# Questions at the interface: a nanobody against a NIPSNAP family protein

The target is a NIPSNAP family protein from Actinomycetes, and the binder is a nanobody.

Target sequence: MSAPDTHPPQLELRRYHAVSGRYEALLDRFEQHTLGLFTRHHMTSLGYWTPENEPDVLVYLLRHDGDPTENWAAFQDDPEWQRVKELTTADGPLTVSIESTFLRETRLNESLPA

Starting design, the first current lead: QVQLVESGGGLVRPGGSLRLSCAASGSTFNIISMGWYRQAPGKQRELVARITITGSIYYADSVKGRFTISRDNAKNAVYLQMNSLKPEDTAVYYCNAGDLNLDGERYWGQGTQVTVSS

Structure prediction before any mutation:
């Protein structure tokens, strides 16, 4: 892994739609494995939520230090992640779909109350 | 879905060269990286080289200075130029592609055999 570039931090909003009946297994994988792997690969979790009317959906916000493309490539090539993915999906996938949206900060963030 | 097709493997003497090619087809617009893994008999599959769509490149220490990865974005293709080949480079080489919108899943080719032997 090369040294991080001097990119401004980038925010990424991700939306996972879990396979019916597998939402808790998805959360378990995050808790037991994925959160630590994010930290290893320069992705800081800012929060995790489920929309009130979509009980099988996990929404979360990441802050990337450095290039998000490199961070994800390194994450996907991590042998620990590959093992975890294989083990947790041995009986089928956990997710139906994943959406990713990169976000720029706006000047409004400077105006937020403390 | 994405399909990956490798070519270019073969038998070569130590010190020789080979060039591997891999083309991706299908729904490729979310691919963020392509690269090569290799697996020798009885050993774990290992990452050899990776190139991202932003141009960042990784090489395993064992191949630095001898192997060069490059890509052709228009063709969704990746190439591995392998020079100064050694017997320990003998393995099946697998093309690999990473996708941003999958659950960490990668696409894999079927593999191409590289054999370095006297």
């Amino acid at each position: 892994m090369s040294a991080p570039d001097t990119h401004p931090p980038q925010l990424e909003l991700r939306r996972y739609h879990a396979v019916s009946g597998r939402y808790e297994a998805l959360l378990d994988r995050f808790e037991q494995h994925t959160l630590g792997l994010f930290t290893r690969h320069h992705m800081t979790s800012l929060g995790y939520w489920t929309p009130e009317n979509e009980p099988d959906v996990l929404v979360y916000l990441l802050r990337h230090d450095g290039d998000p493309t490199e961070n994800w490539a390194a994450f996907q090539d991590d042998p620990e992640w590959q093992r975890v993915k294989e083990l947790t999906t041995a009986d089928g996938p956990l997710t139906v779909s994943i959406e990713s949206t990169f976000l720029r900060e706006t000047r409004l963030n400077e105006s937020l109350p403390a | 879905q994405v399909q990956l097709v490798e070519s270019g493997g073969g038998l070569v003497r130590p010190g020789g060269s080979l060039r591997l090619s891999c083309a991706a087809s299908g729904s490729t617009f979310n691919i963020i990286s392509m690269g090569w893994y290799r697996q020798a008999p009885g050993k774990q599959r290992e990452l050899v080289a990776r190139i991202t769509i932003t141009g960042s490149i990784y090489y395993a220490d064992s191949v630095k200075g001898r192997f060069t990865i490059s890509r052709d974005n228009a063709k969704n293709a990746v190439y591995l130029q392998m020079n100064s080949l050694k017997p320990e480079d003998t393995a099946v080489y697998y093309c690999n592609a990473g996708d941003l919108n999958l659950d960490g899943e990668r696409y894999w080719g079927q593999g191409t055999q590289v054999t370095v032997s006297s």

Every structure and every binding outcome below is computed; none has been measured in a laboratory.

## CDR2 and CDR3 against the target's helices

Is it true that R50K->, Y58->V and D99->Y together would leave binding to the target unaffected?

Prediction: No, binding would drop sharply, and the current lead stays. In the lead, R50 in CDR2 forms a salt bridge with target D77 and packs against A73, while D99 in CDR3 bonds to Q76 through its backbone. Y58 has no steady contact. With all three changes, the model finds no reliable docked arrangement. Lysine keeps the positive charge at 50, so charge alone doesn't explain the loss, and the three changes can't be separated.

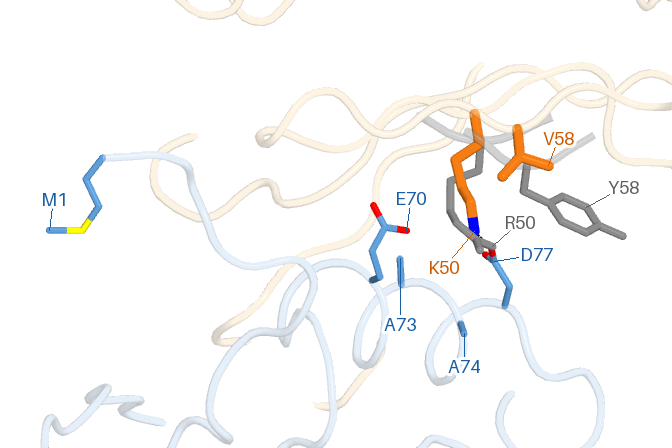
Close-up of R50->K and Y58->V near target M1, E70, A73, A74 and D77, with the old side chains gray, the new ones orange and the target's residues blue. Dashes in these pictures mark polar contacts in a single prediction; the text follows the consensus of the predictions, so the two can differ.

Where does the variant with N30->G, S56->G and R106->K land relative to the current lead?

Prediction: Far below it, so the lead stays. N30 in CDR1 has no steady contact, S56 in CDR2 rests against target E70, and R106 in CDR3 pairs with D77 while its side chain bonds to the backbone of Q76. The variant yields no dependable complex to compare. K106 is still positively charged, so the contacts don't reveal which change does the damage.

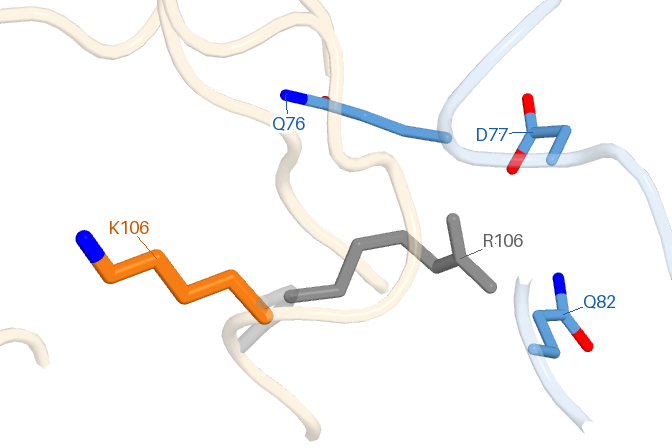
Close-up of R106->K, the variant laid onto the earlier design's pose, with target Q76, D77 and Q82.

So if I introduce S56->V and L100->E, does binding go down?

Prediction: Yes, it drops a long way, and the lead is unchanged. L100 in CDR3 lies against target W72 and S100, and its backbone bonds to R14. S56 touches E70. The changed design has no trustworthy pose. A likely reason is that E100 puts a negative charge where a greasy side chain had covered an aromatic one, though S56->V may contribute.

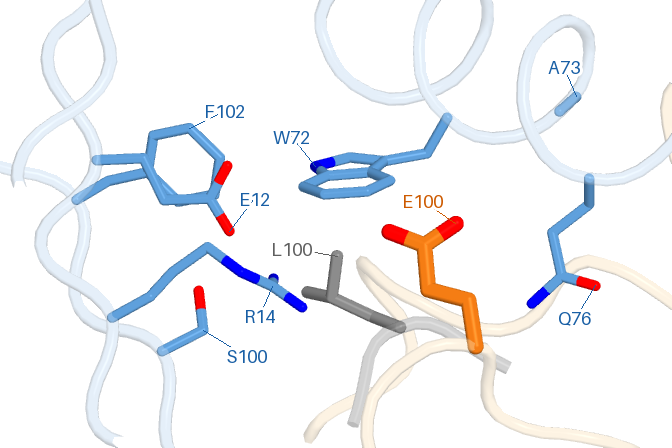
Close-up of L100->E with target E12, R14, W72, A73, Q76, S100 and F102.

## The CDR1 edge and the CDR3 loop

Gain, loss or no change from I31->L?

Prediction: Loss, and a large one; the lead stays. Residue 31 in CDR1 has no steady target contact before or after the change. Elsewhere, R50 stops packing on target D77 and T54 stops packing on T69. Isoleucine and leucine are similar in size and greasiness, so the contacts give no clear reason for so big a predicted fall.

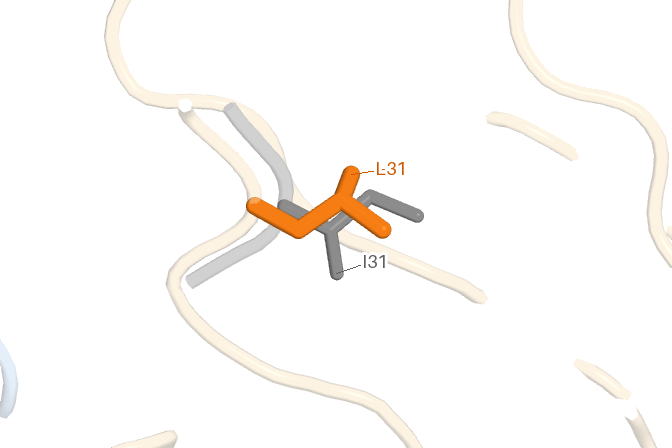
Close-up of I31->L, where no target residue is close enough to be drawn.

Tell me plainly whether G104->S helps or harms the binder's binding.

Prediction: Neither, really; the two designs come out about level, and the lead is kept. G104 in CDR3 only grazes target Q76, W81 and K85. S104 gains a backbone bond to K85, and small packing contacts appear from T54, N101 and L102. Serine is still small, which may be why the loop tolerates it, but the added contacts bring no predicted advantage.

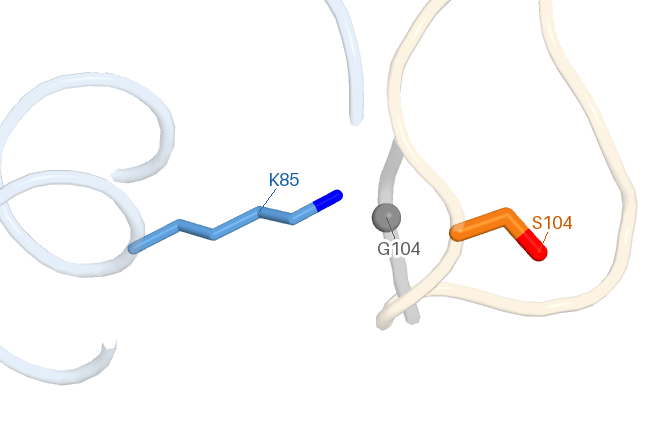
Close-up of G104->S, the old binder laid onto the new pose, with target K85.

True or false: D99->F would boost the binder's affinity for the target.

Prediction: True, affinity goes up, and this design becomes the current lead. Position 99 in CDR3 bonds to target Q76 through its backbone, and that bond survives the change. T54 also begins to pack on D67. The acidic side chain of D99 had no listed contact of its own, so little is lost with it, but the contacts don't show directly what the phenyl ring adds.

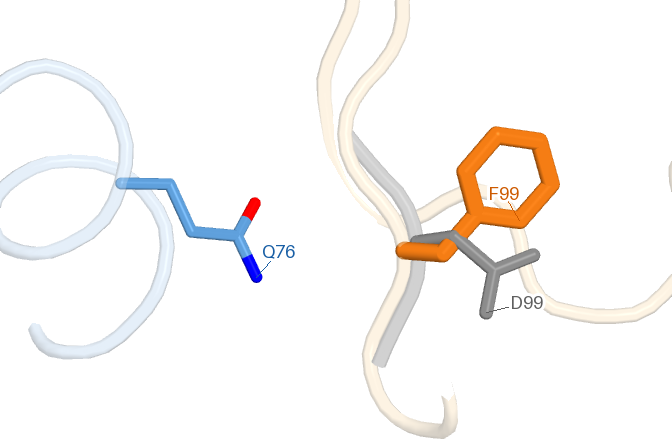
Close-up of D99->F with target Q76.

Is it true that T28->I, F29->S and I53->T would leave binding to the target unaffected?

Prediction: No, binding would rise, and all three changes are carried forward in the new lead. T28 and F29, in CDR1, have no steady target contact in either version. In CDR2, I53 packs on target T69, whereas T53 makes only slight contact with it. The interface therefore loses a little packing while the prediction improves, which the contacts leave unexplained. No single change can take the credit.

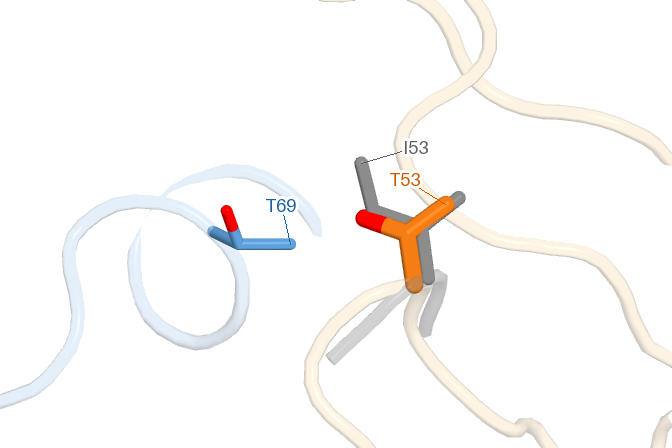
Close-up of I53->T with target T69.

## Charges near E70, D77 and K85

Where does the variant with N101->M and R106->N land relative to the current lead?

Prediction: Far below it, so the lead stays. In CDR3, M101 packs on target S100, where N101 had only brushed I98. R106 loses its salt bridge with D77, and N106 is left with a faint contact to K85. Contacts from Y37 to D77, S56 to E70 and the backbone of D103 to K85 vanish too. Asparagine offers neither arginine's charge nor a greasy surface, a plausible reason, though N101->M is not ruled out.

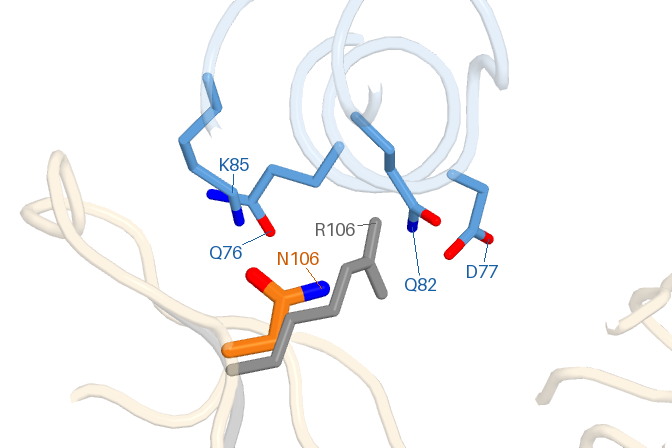
Close-up of R106->N with target Q76, D77, Q82 and K85.

So if I introduce S56->K and E105->I, does binding go down?

Prediction: Yes, it drops, and the lead is retained. K56 in CDR2 still packs on target E70, as S56 did. In CDR3, E105 gives up its salt bridge with K85, and I105 barely reaches that lysine. Losing a pair of opposite charges is the likelier cause, but the two changes were made together.

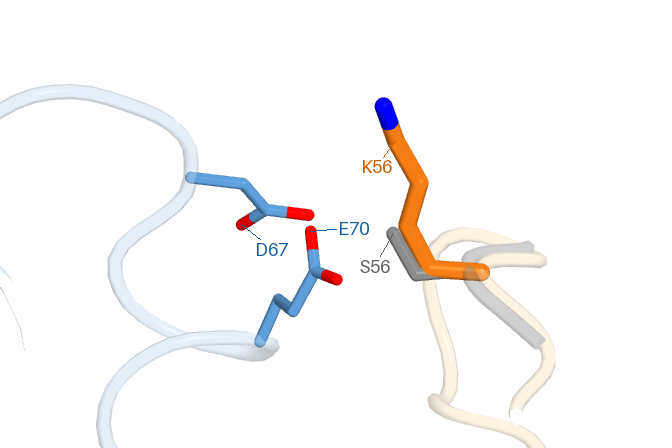
Close-up of S56->K with target D67 and E70.

Gain, loss or no change from I57->T?

Prediction: No change to speak of, and the lead stays. Residue 57 in CDR2 has no steady target contact as isoleucine or as threonine. A more polar side chain probably costs little here because the position doesn't take part directly in the interface.

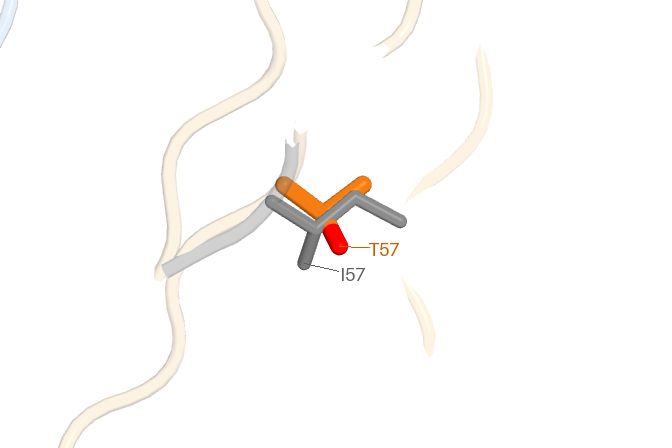
Close-up of I57->T, where no target residue is close enough to be drawn.

Tell me plainly whether R106->S helps or harms the binder's binding.

Prediction: Harms, and the lead holds its place. In CDR3, S106 swaps the salt bridge with target D77 for a hydrogen bond to K85. Y37 no longer packs on D77, R50 no longer packs on A73, and D103 loses its backbone bond to K85. As a short, uncharged side chain, serine probably can't make up for what arginine supplied.

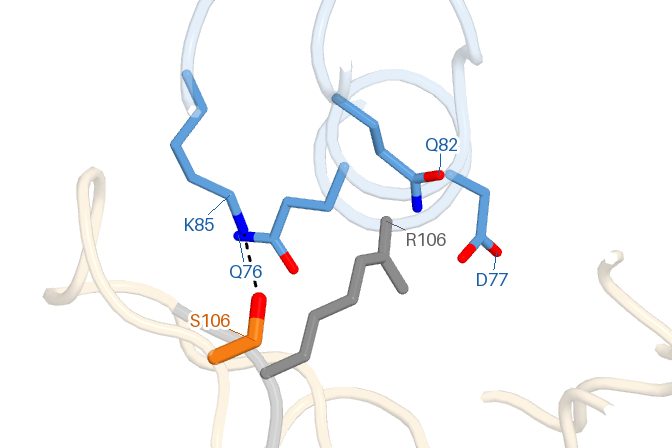
Close-up of R106->S with target Q76, D77, Q82 and K85.

## CDR2 along T69, and both ends of CDR3

True or false: I32->Y, R50->M and T53->L would boost the binder's affinity for the target.

Prediction: False; affinity goes down steeply, and the lead stays. I32 in CDR1 packs on target W72, and R50 in CDR2 pairs with both E70 and D77. T53 barely meets T69. The variant has no convincing docked pose. M50 can't form salt bridges with those two acids, which is a reasonable suspect, but the other changes could matter as much.

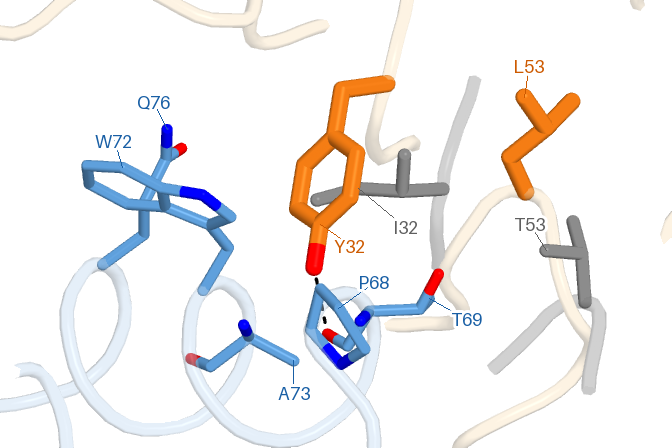
Close-up of I32->Y and T53->L with target P68, T69, W72, A73 and Q76.

Is it true that T54->S and I57->T would leave binding to the target unaffected?

Prediction: Yes, essentially unaffected, and the lead is kept. In CDR2, T54 bonds to target D67 and packs on D67 and T69. S54 keeps the bond to D67 and adds one to T69, while the packing goes. Serine retains the hydroxyl group, which may be why the exchange is nearly neutral. Residue 57 again stays clear of the target.

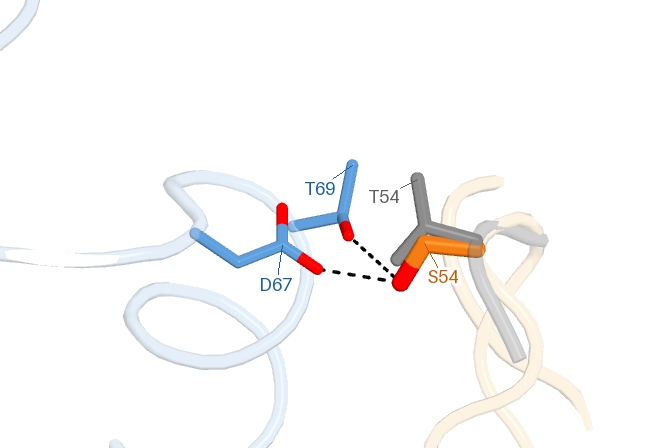
Close-up of T54->S with target D67 and T69.

Where does the variant with I31->L and R106->L land relative to the current lead?

Prediction: Above it, so both changes enter the new lead. L106 gives up the salt bridge with target D77 and packs on Q76 instead. D103 now packs on K85, and G104 gains a backbone bond to W81, although R50 loses packing on A73 and L100 loses it on S100. Perhaps leucine's greasy surface makes up for the missing charge where polar replacements did not. I31->L fared badly alone in the starting design, so its part here is unclear.

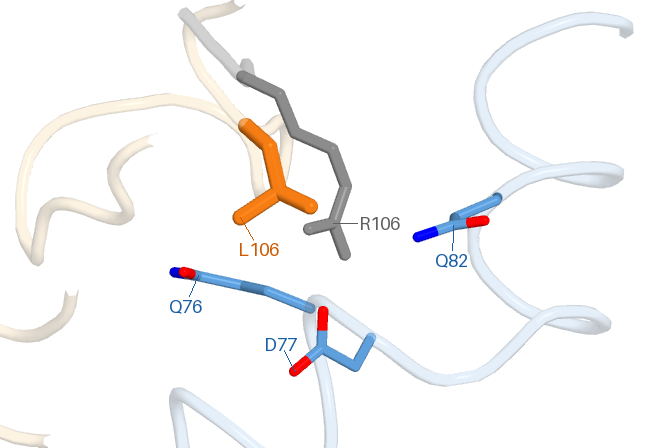
Close-up of R106->L with target Q76, D77 and Q82.

So if I introduce T52->H, does binding go down?

Prediction: Yes, it falls heavily, and the lead stays. T52 in CDR2 packs on target T69. With H52 the model no longer settles on a believable complex. Histidine is larger than threonine, so crowding is a fair guess, but without a reliable pose it can't be confirmed.

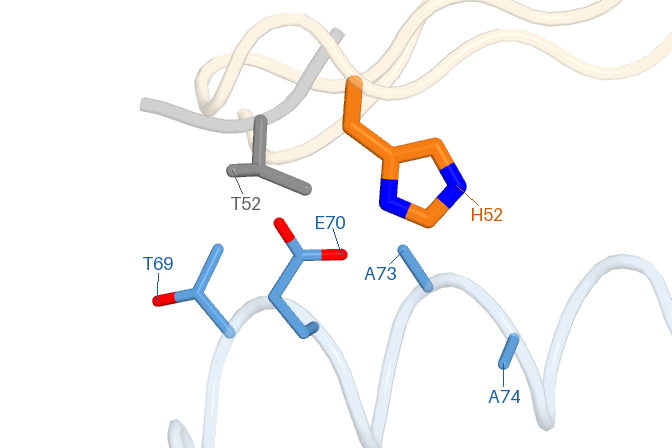
Close-up of T52->H with target T69, E70, A73 and A74.

Gain, loss or no change from T54->S, I57->T and F99->V?

Prediction: Loss, and the lead is unchanged. S54 again trades packing for a bond to target T69, residue 57 makes no contact, and V99 keeps the backbone bond to Q76. T52 even gains packing on E70. The first two changes were about neutral together in an earlier lead, so suspicion falls on F99->V, which replaces an aromatic ring with a smaller side chain.

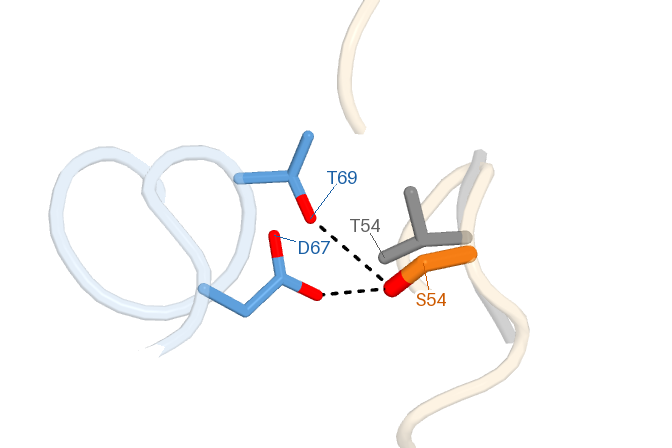
Close-up of T54->S with target D67 and T69.

## The W72 patch and the G104 turn

Tell me plainly whether I32->H and T53->Q help or harm the binder's binding.

Prediction: They harm it badly, and the lead stays. H32 in CDR1 still packs on target W72, adds A73 and bonds to Q76, but loses T69. Q53 barely touches T69, just as T53 did. T54 also loses its packing on T69, and D103 its salt bridge with K85. Histidine is more polar than isoleucine and may suit this greasy patch less well, despite the extra bond.

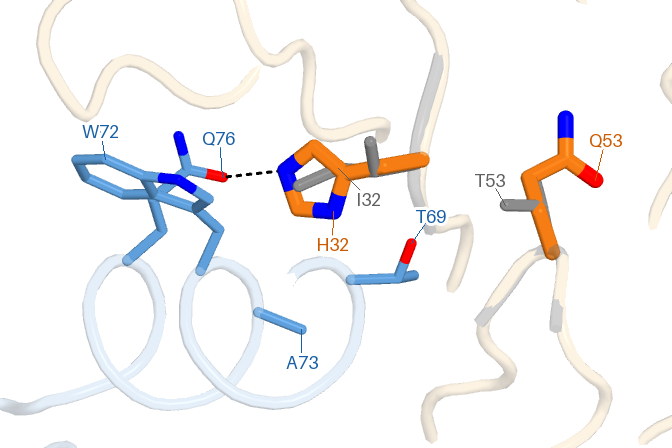
Close-up of I32->H and T53->Q with target T69, W72, A73 and Q76.

True or false: I32->R, L100->S and L106->E would boost the binder's affinity for the target.

Prediction: False; affinity goes down by a large margin, and the lead remains. The binder shifts in its modelled pose. R32 hardly meets target T69 and loses W72, S100 keeps only the backbone bond to R14, and E106 loses its packing on Q76. Three greasy side chains give way to polar or charged ones, which probably strips the interface of packing, though no one change can be singled out.

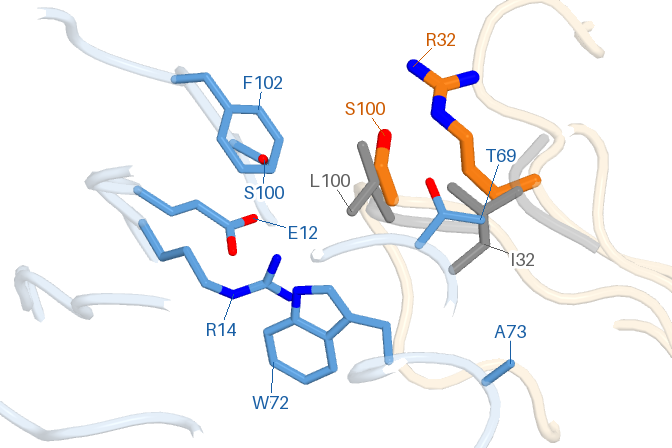
Close-up of I32->R and L100->S with target E12, R14, T69, W72, A73, S100 and F102.

Is it true that G104->I would leave binding to the target unaffected?

Prediction: No, binding would drop severely, and the lead stands. I104 loses the backbone bond to target W81 and only skims K85. Its neighbour D103 loses both its packing and its salt bridge with K85. Isoleucine's bulk probably disturbs this tight stretch of CDR3, whereas the much smaller serine was tolerated in the starting design.

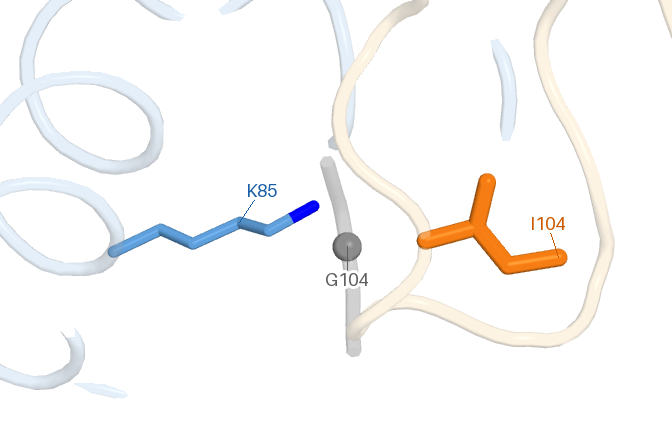
Close-up of G104->I, the old binder laid onto the new pose, with target K85.

## What this target wants from a binder

The best design overall carries T28->I, F29->S, I31->L, I53->T, D99->F and R106->L, and is predicted to bind far better than the starting design.

Final design: QVQLVESGGGLVRPGGSLRLSCAASGSISNLISMGWYRQAPGKQRELVARITTTGSIYYADSVKGRFTISRDNAKNAVYLQMNSLKPEDTAVYYCNAGFLNLDGELYWGQGTQVTVSS

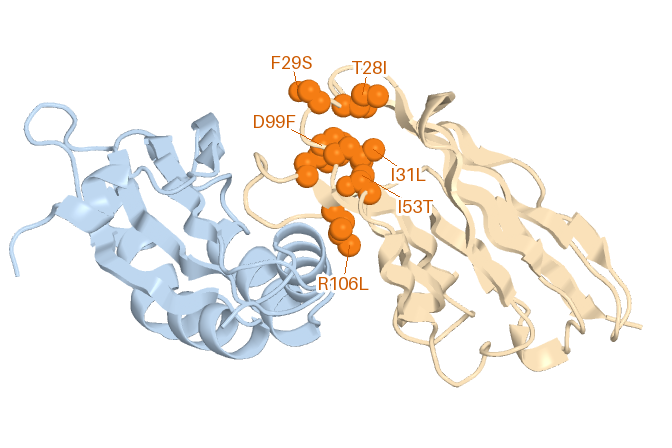
The whole final complex, with the target pale blue, the binder pale orange and the side chains that differ from the start shown as orange spheres.

The predictions favor greasy side chains over the target's W72. I32 and L100 cover it, and every polar or charged replacement there appears in a losing design, though always alongside other changes. Position 99 favors phenylalanine: D99->F gains on its own, while valine and tyrosine appear only in losing combinations.

Around the target's acids, keeping R50 opposite D77 looks prudent, since lysine and methionine both appear in failed combinations. Near K85, the acids D103 and E105 suit the lysine's positive charge. D103 was never changed, and E105->I lost only in company.

Position 106 favors leucine against Q76, on the evidence of one paired change. Serine is worse by itself, and lysine, asparagine and glutamate all sit in losing sets.

Small residues suit the tight spots. T52 should not become histidine, and G104 accepts serine but not isoleucine. At 54, serine does about as well as threonine, and position 57 is free to vary between isoleucine and threonine. Position 31 remains a puzzle, because leucine there loses alone yet belongs to the best design.